Designing a minibinder against an SCP2 sterol-binding domain

A surface that mixes oily side chains with polar and charged ones poses a chemical problem: a partner gains by shielding hydrocarbon from water, but pays for any polar group it buries without a hydrogen bond. The target here, an SCP2 sterol-binding domain-containing protein from Acidimicrobiales, presents such a site to a 69-residue helical minibinder. Every structure is predicted, and every outcome is inferred from those predictions rather than measured.

Target sequence: MTRFLSPEWLAELDAAVASHPRLAELTEAVRIVVEQRITGTDLPAADLPATESGDDRSGETGEVVYHVVLDHGVGSVVAGPAVDPTVTFTQDVSVARAIAAGEESAQRAFMSGDLRVGGNLLDLTAHQGVLVELGDVFAAVRAATDFEAAAEG

Starting binder: SEKELIRSVFPYAEIMSDEEFYDFMYKLLRILDLFVGGLPPEKDEKKRKKMEKFIDDNARRILDVVKNN

Co-folded model of the target and the binder:
């Protein structure tokens, strides 16, 4: 089991997308980069982008940022912001946890405004078929994810 | 809030026909799970049809809001 939003968790997502048996076929002619911004996190400094400054805590709030790359036969999950994402999803950590744990649907969160999406939505939906065919790519990682902090541990 | 949702998709409604905007919204709602929450494709036909109806209902509701406001 890996802790939700930990570096180990991101590594498992990366391994899953990189090894998906149909990835190269499905993404041969596309470039899709999806950025995820998870706000309100209480994560160790090691979970922040490589350029984080742990010495200055003034005004700091926790945020995990990562992006998923599907680019001409190559798939990866990379910590930190993307340079030129197709779209960015933004949500607080409680929303992200509920969706990933299957306790809330992404559709309901979007309809309520709890999950926000920006960027080139037309470009994203133009690749709907590719994304649907890859819809199971992270399912096994999420099933093996620890969504609870070690609160009773 | 719903206001942020409407604001994010309203520009597309201005350049699309009703059918095009419905199709756009249906596709957007359908693919949200891949990168945010990712549940396996639903194998239970009753549950799958329930999700499809939810997506259809909301795509039509959003269309009504953006085209009539």
């Amino acid at each position: 089991m890996t802790r939700f939003l930990s570096p180990e968790w991101l590594a498992e997502l990366d391994a899953a997308v990189a090894s998906h048996p149909r990835l190269a076929e499905l993404t041969e002619a596309v470039r899709i980069v999806v950025e995820q911004r998870i706000t309100g996190t209480d994560l160790p400094a090691a979970d922040l982008p490589a350029t984080e400054s742990g010495d200055d805590r003034s005004g700091e709030t926790g945020e995990v940022v990562y992006h998923v790359v599907l680019d001409h036969g190559v798939g990866s999950v990379v910590a930190g912001p993307a340079v030129d994402p197709t779209v960015t999803f933004t949500q607080d950590v409680s929303v992200a946890r509920a969706i990933a744990a299957g306790e809330e649907s992404a559709q309901r969160a979007f309809m309520s405004g709890d999950l926000r999406v920006g960027g080139n939505l037309l470009d994203l939906t133009a690749h709907q078929g590719v994304l649907v065919e890859l819809g199971d790519v992270f399912a096994a990682v999420r099933a093996a994810t620890d969504f609870e902090a070690a609160a009773e541990g | 809030s719903e206001k942020e949702l409407i604001r994010s998709v309203f520009p597309y409604a201005e350049i699309m026909s009703d059918e095009e905007f419905y199709d756009f919204m249906y596709k957007l709602l359908r693919i949200l799970d891949l990168f945010v929450g990712g549940l396996p494709p639903e194998k239970d036909e009753k549950k799958r049809k329930k999700m499809e109806k939810f997506i259809d209902d909301n795509a039509r509701r959003i269309l009504d809001v953006v085209k009539n406001n």

At the start, the binder's second helix makes most of the contacts, with the first and third also reaching the target. Each trial makes one mutation in the best design so far and is compared with that design.

1. Asparagine in place of Gly37, at the end of the binder's second helix, gives a poorer predicted binder. The backbone hydrogen bond to target Arg142 survives, and the new side chain meets target Ile99 and Ala100, while binder Arg30 loses contact with target Val132. A polar amide may be poorly accommodated by these nonpolar neighbours. Glycine stays.

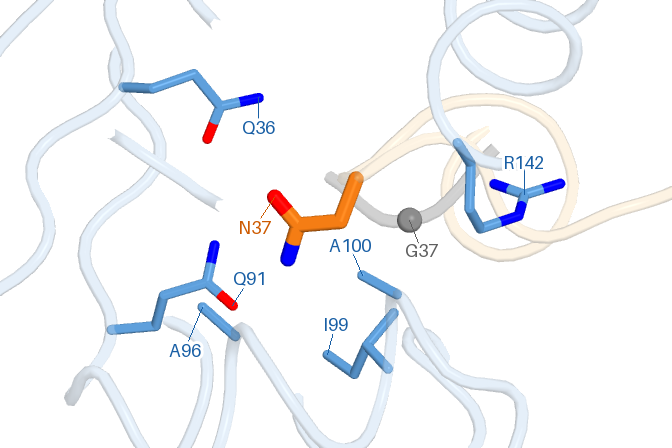
Asparagine in place of Gly37 near target Ile99, Ala100 and Arg142, with the old residue gray, the new side chain orange and target residues blue. Here and below, any dashes link polar atoms that lie close in one sampled model; only those that persist from model to model count as bonds in the text.

2. Leucine in place of Ser1, at the binder's amino terminus, leaves the modelled interaction about the same. Serine only grazes target Ser112 and Gly113, and leucine only grazes target Met111. Binder Glu2 settles against target Ser112 and Gly113, but binder Leu28 loses target Phe110. These changes may offset one another, and serine is retained.

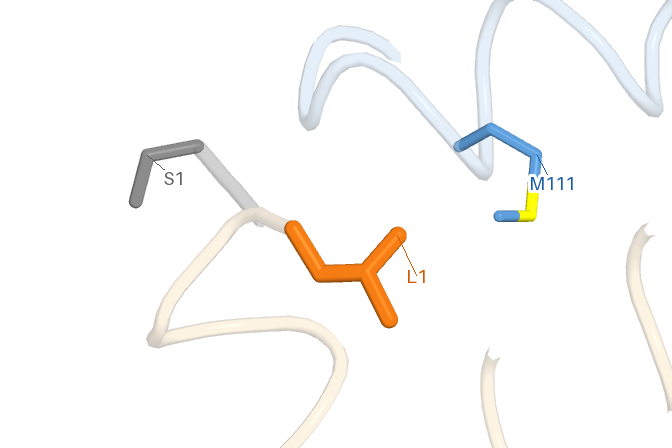
Leucine in place of Ser1 near target Met111, with the old binder laid onto the new pose.

3. With methionine in place of Leu32, in the second helix, the design scores about level with the start. Both side chains lie against target Phe89, Ala106 and Phe110, and methionine trades target Gln107 for Leu115. This largely hydrophobic patch seems to accept another nonpolar chain of similar size. With no clear gain, leucine stays.

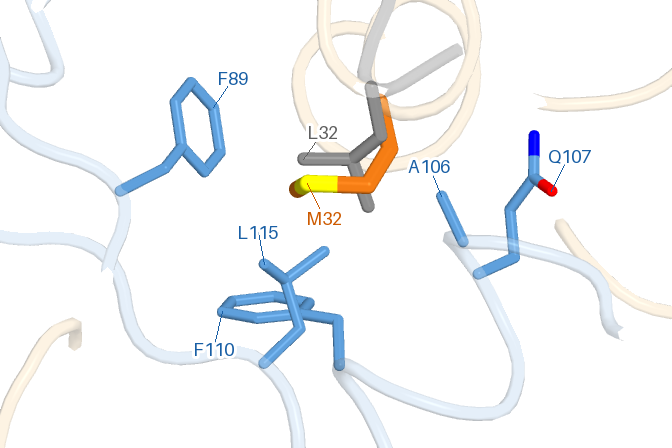
Methionine in place of Leu32 among target Phe89, Ala106, Gln107, Phe110 and Leu115.

4. Valine in place of Phe54, in the third helix, is predicted to stabilize the complex. The phenyl ring rests on target Gln107 and Arg108, whereas valine hardly reaches Gln107. The gains appear elsewhere: binder Asn58 hydrogen-bonds to target Gln107, binder Arg61 meets target Met111, and binder Phe35 reaches target Phe138. Removing a bulky ring from polar surroundings may let the rest of the binder seat better. Val54 is carried forward.

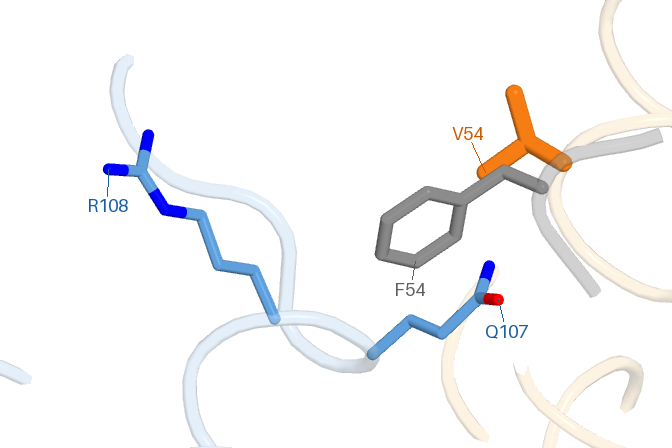
Valine in place of Phe54 beside target Gln107 and Arg108.

5. Lysine in place of Pro41, in the loop after the second helix, weakens the modelled interaction. In the best design so far, proline has no consistent target contact. Lysine touches target Val132 and forms salt bridges with Glu133 and Asp136, but binder Tyr12 loses its hydrogen bond to the backbone of target Gly119. Exposed salt bridges often contribute little, and here they may not repay the loss of that bond or of proline's rigidity. The mutation is dropped.

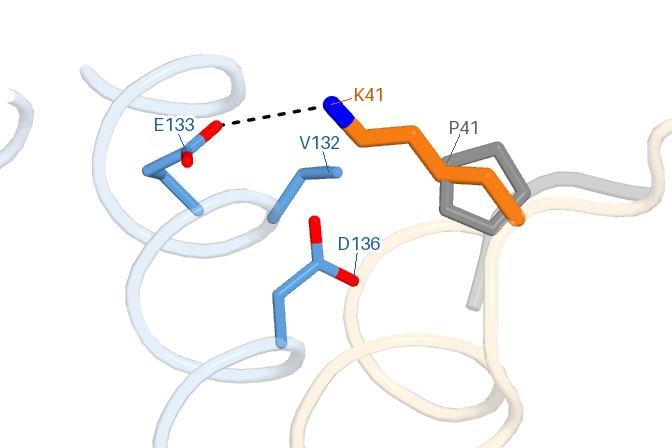
Lysine in place of Pro41 near target Val132, Glu133 and Asp136.

6. Glutamine in place of Phe35, in the second helix, makes a far poorer predicted binder. The ring contacts target Val34, Leu131 and Phe138, of which glutamine keeps only Leu131. Binder Leu32 also loses target Ala106. The amide probably underfills this hydrophobic pocket while giving up favourable contact with water. Phenylalanine remains.

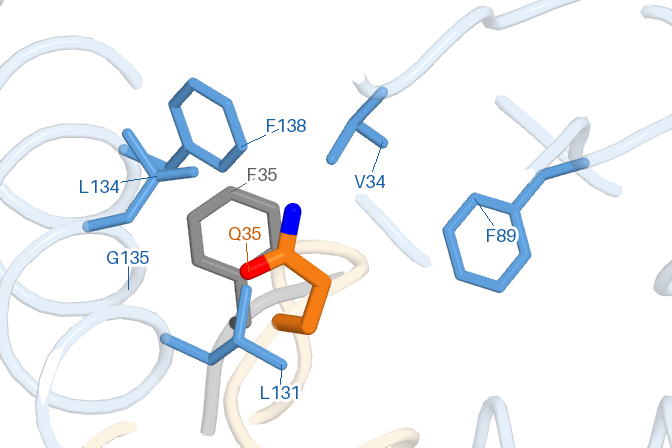
Glutamine in place of Phe35, with target residues including Val34, Leu131 and Phe138.

7. Glutamate in place of Leu29, also in the second helix, is predicted to destabilize the complex greatly. Leucine lies against target Gln107 and Phe110, while glutamate retains only Gln107. The whole pose shifts, separating binder Phe35 from target Phe138 and breaking the hydrogen bond between binder Gly37 and target Arg142. A carboxylate is probably a poor neighbour for the target's aromatic ring. Leucine is kept.

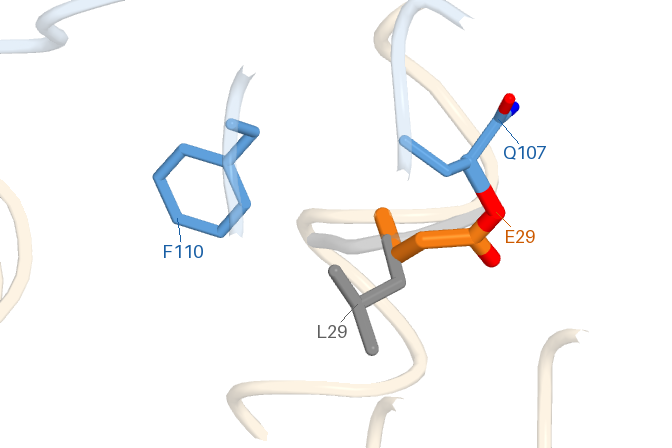
Glutamate in place of Leu29 beside target Gln107 and Phe110.

8. Phenylalanine in place of Leu29 leaves predicted binding essentially unchanged. The ring preserves the contacts with target Gln107 and Phe110 and adds Met111. Elsewhere, binder Glu4 loses its salt bridge to target Arg116, and binder Arg30 its hydrogen bond to target Gln128. A larger hydrophobic group apparently fits without a net benefit, so it is not adopted.

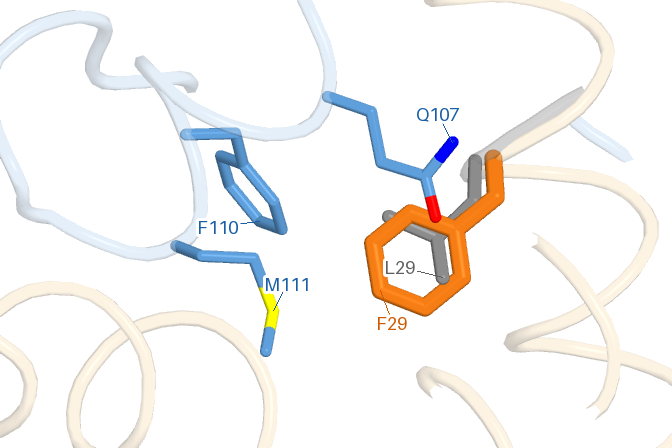
Phenylalanine in place of Leu29 with target Gln107, Phe110 and Met111.

9. With histidine in place of Ile31, in the second helix, the design is less likely to bind, by the model. Isoleucine spans target Leu124, Thr125, Gln128 and Leu131, whereas histidine reaches only Gln128 and Leu131. A flat, polar ring seems to match this helical surface less well than a branched hydrocarbon does. Binder Asp33 gains hydrogen bonds to target Ser105 and Ala106 but loses its bond to Gln107. Isoleucine stays.

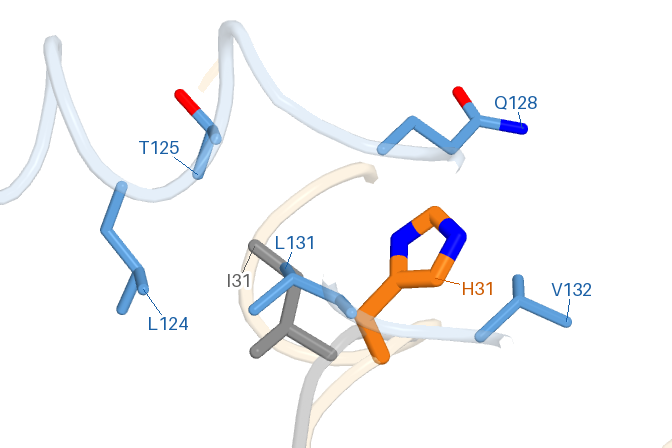
Histidine in place of Ile31 near target Leu124, Thr125, Gln128 and Leu131.

10. Histidine in place of Glu4, in the first helix, scores about even with the best design so far. Glutamate's salt bridge to target Arg116 gives way to a hydrogen bond with the same arginine, plus packing against it and target Gly113. Charge pairing appears dispensable here, but with nothing gained, glutamate is retained.

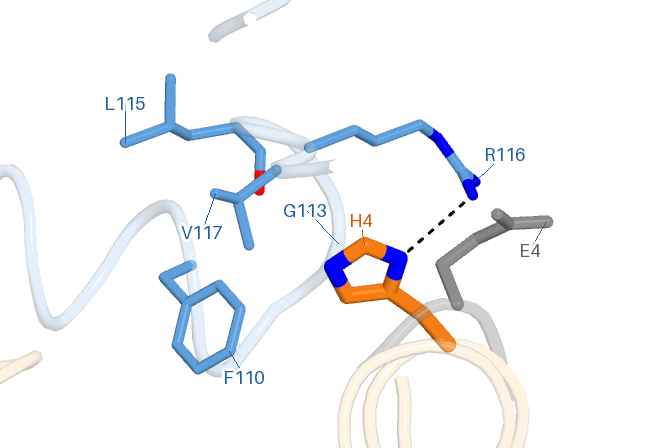
Histidine in place of Glu4, with target residues including Gly113 and Arg116.

11. Isoleucine in place of Phe35 makes the modelled interaction weaker. It keeps target Leu131 but exchanges target Val34 and Phe138 for Phe89 and Leu134. Binder Lys27 and Ile31 also lose contact with target Gln128. The setback is smaller than with glutamine, suggesting that hydrophobicity meets part of the pocket's need and that the ring's size and shape matter too. Phe35 is kept.

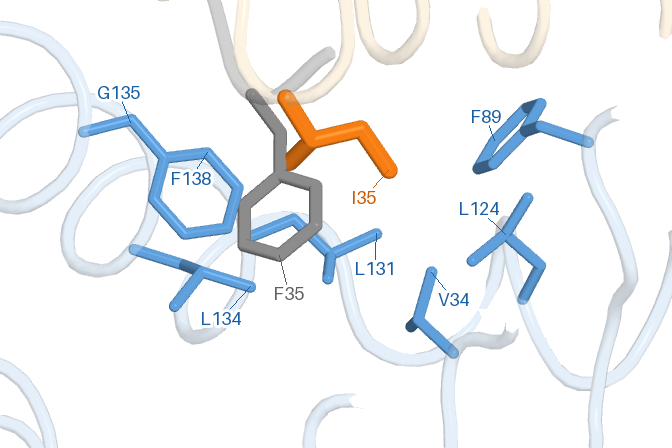
Isoleucine in place of Phe35 among target Val34, Phe89, Leu131, Leu134 and Phe138.

12. Aspartate in place of Glu4 makes no appreciable difference to predicted binding. The shorter acid still touches target Arg116 but no longer forms the salt bridge. Like the histidine variant, this suggests that the bridge contributes little, and the design stays as it is.

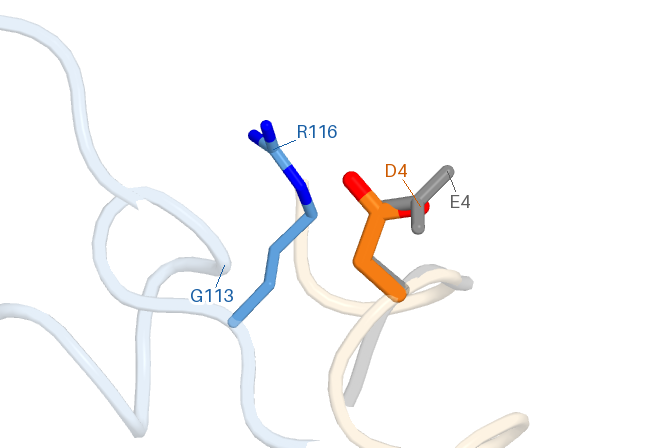
Aspartate in place of Glu4 beside target Gly113 and Arg116.

13. Histidine in place of Leu34, in the second helix, gives a better predicted binder. Either side chain rests on target Val132, so the direct contact does not explain the gain. Nearby, binder Phe35 reaches target Val68, binder Pro40 meets target Ala139, and binder Leu32 trades target Ala106 for Leu115. The helix may be settling more favourably, even though binder Glu4 loses its salt bridge. His34 joins Val54 in the best design so far.

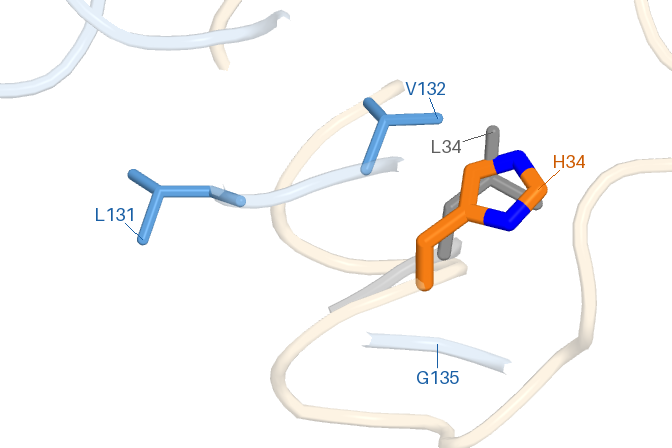
Histidine in place of Leu34 near target Leu131, Val132 and Gly135.

14. With tyrosine in place of Arg61, in the third helix, the modelled interaction holds about steady. Both residues lean on target Met111, although binder Leu32 loses target Leu115. Arginine's hydrocarbon stem and tyrosine's ring may offer the methionine comparable surfaces. Arginine remains.

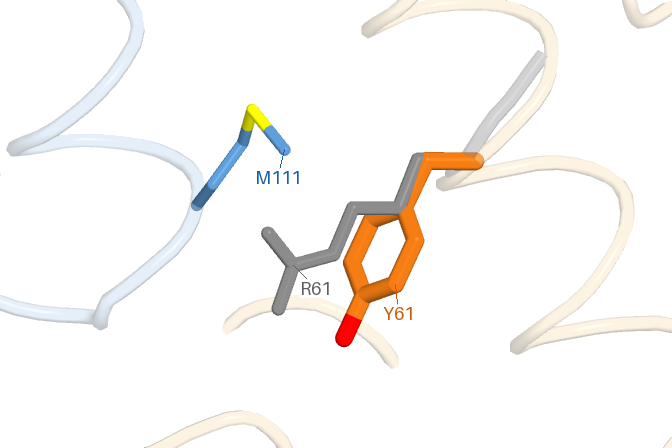
Tyrosine in place of Arg61 beside target Met111.

15. Leucine in place of Ser1, now tried alongside His34 and Val54, scores below the best design so far. In this background, serine makes a backbone-to-backbone hydrogen bond with target Ser112. Leucine gives that up to lie against target Met111, and the binder's Leu32, Arg61 and Ile62 lose target Leu115, Met111 and Phe110, respectively. The same mutation is neutral in trial 2, plausibly because that design has less to disturb here. Serine is kept.

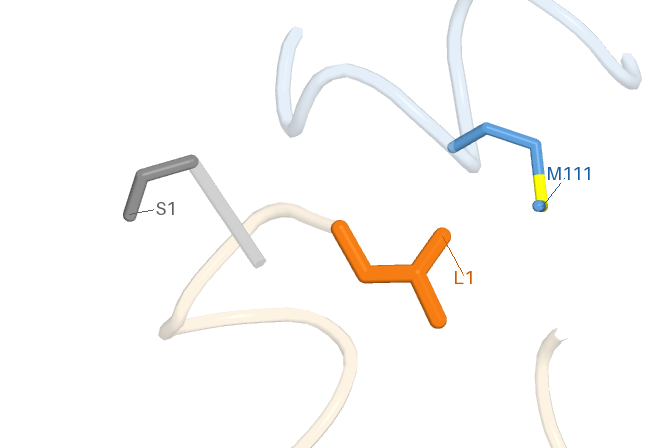
Leucine in place of Ser1 beside target Met111, with the old binder superimposed on the new pose.

16. Alanine in place of Leu29 leaves the design far less likely to bind, by the model. Its methyl group touches target Gln107 but falls short of Phe110, and the binder's Tyr12 and Arg30 lose hydrogen bonds to target Gly119 and Gln128. Alanine and glutamate both forfeit the Phe110 contact, while phenylalanine preserves it, which suggests that covering the target's ring is this position's main job. The mutation is discarded.

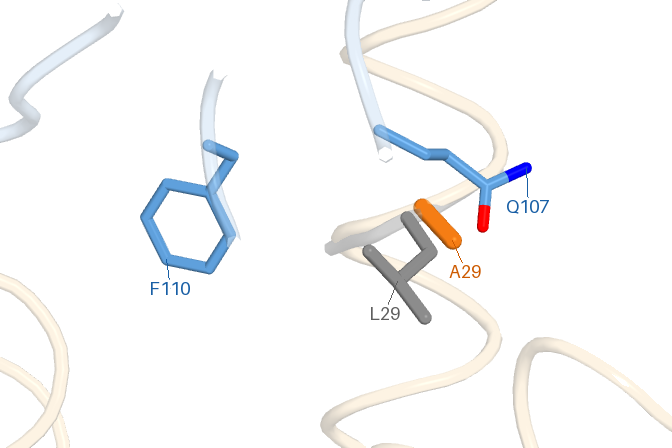
Alanine in place of Leu29 with target Gln107 and Phe110.

The best design overall carries histidine in place of Leu34 and valine in place of Phe54. It is a far better predicted binder than the start, and its interface is modelled with confidence.

Final binder: SEKELIRSVFPYAEIMSDEEFYDFMYKLLRILDHFVGGLPPEKDEKKRKKMEKVIDDNARRILDVVKNN

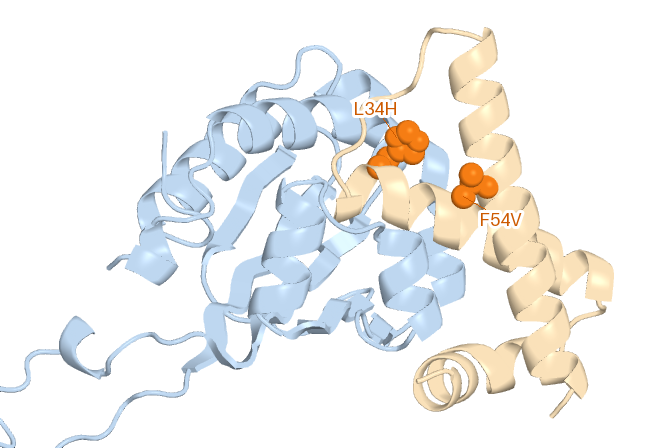
The whole final complex, with the target pale blue, the binder pale orange and the side chains of binder His34 and Val54 as orange spheres.

Against this target, the predictions favor a helix with a well-fitted hydrophobic face. Binder position 35 does best with a large aromatic group reaching target Val34, Val68, Leu131 and Phe138. Position 29 needs enough nonpolar bulk to cover target Phe110, as leucine or phenylalanine provides. Position 31 prefers isoleucine to histidine, and position 32 accepts leucine or methionine against target Phe89 and Phe110.

Around that core, the predictions favor valine over a bulky ring at binder position 54, histidine over leucine at 34, and keeping Ser1, Gly37 and Pro41. Binder positions 4 and 61 tolerate the alternatives tried. The changes to avoid are those that shrink the core side chains or make them polar, and those that add peripheral contacts at the expense of existing hydrogen bonds and packing.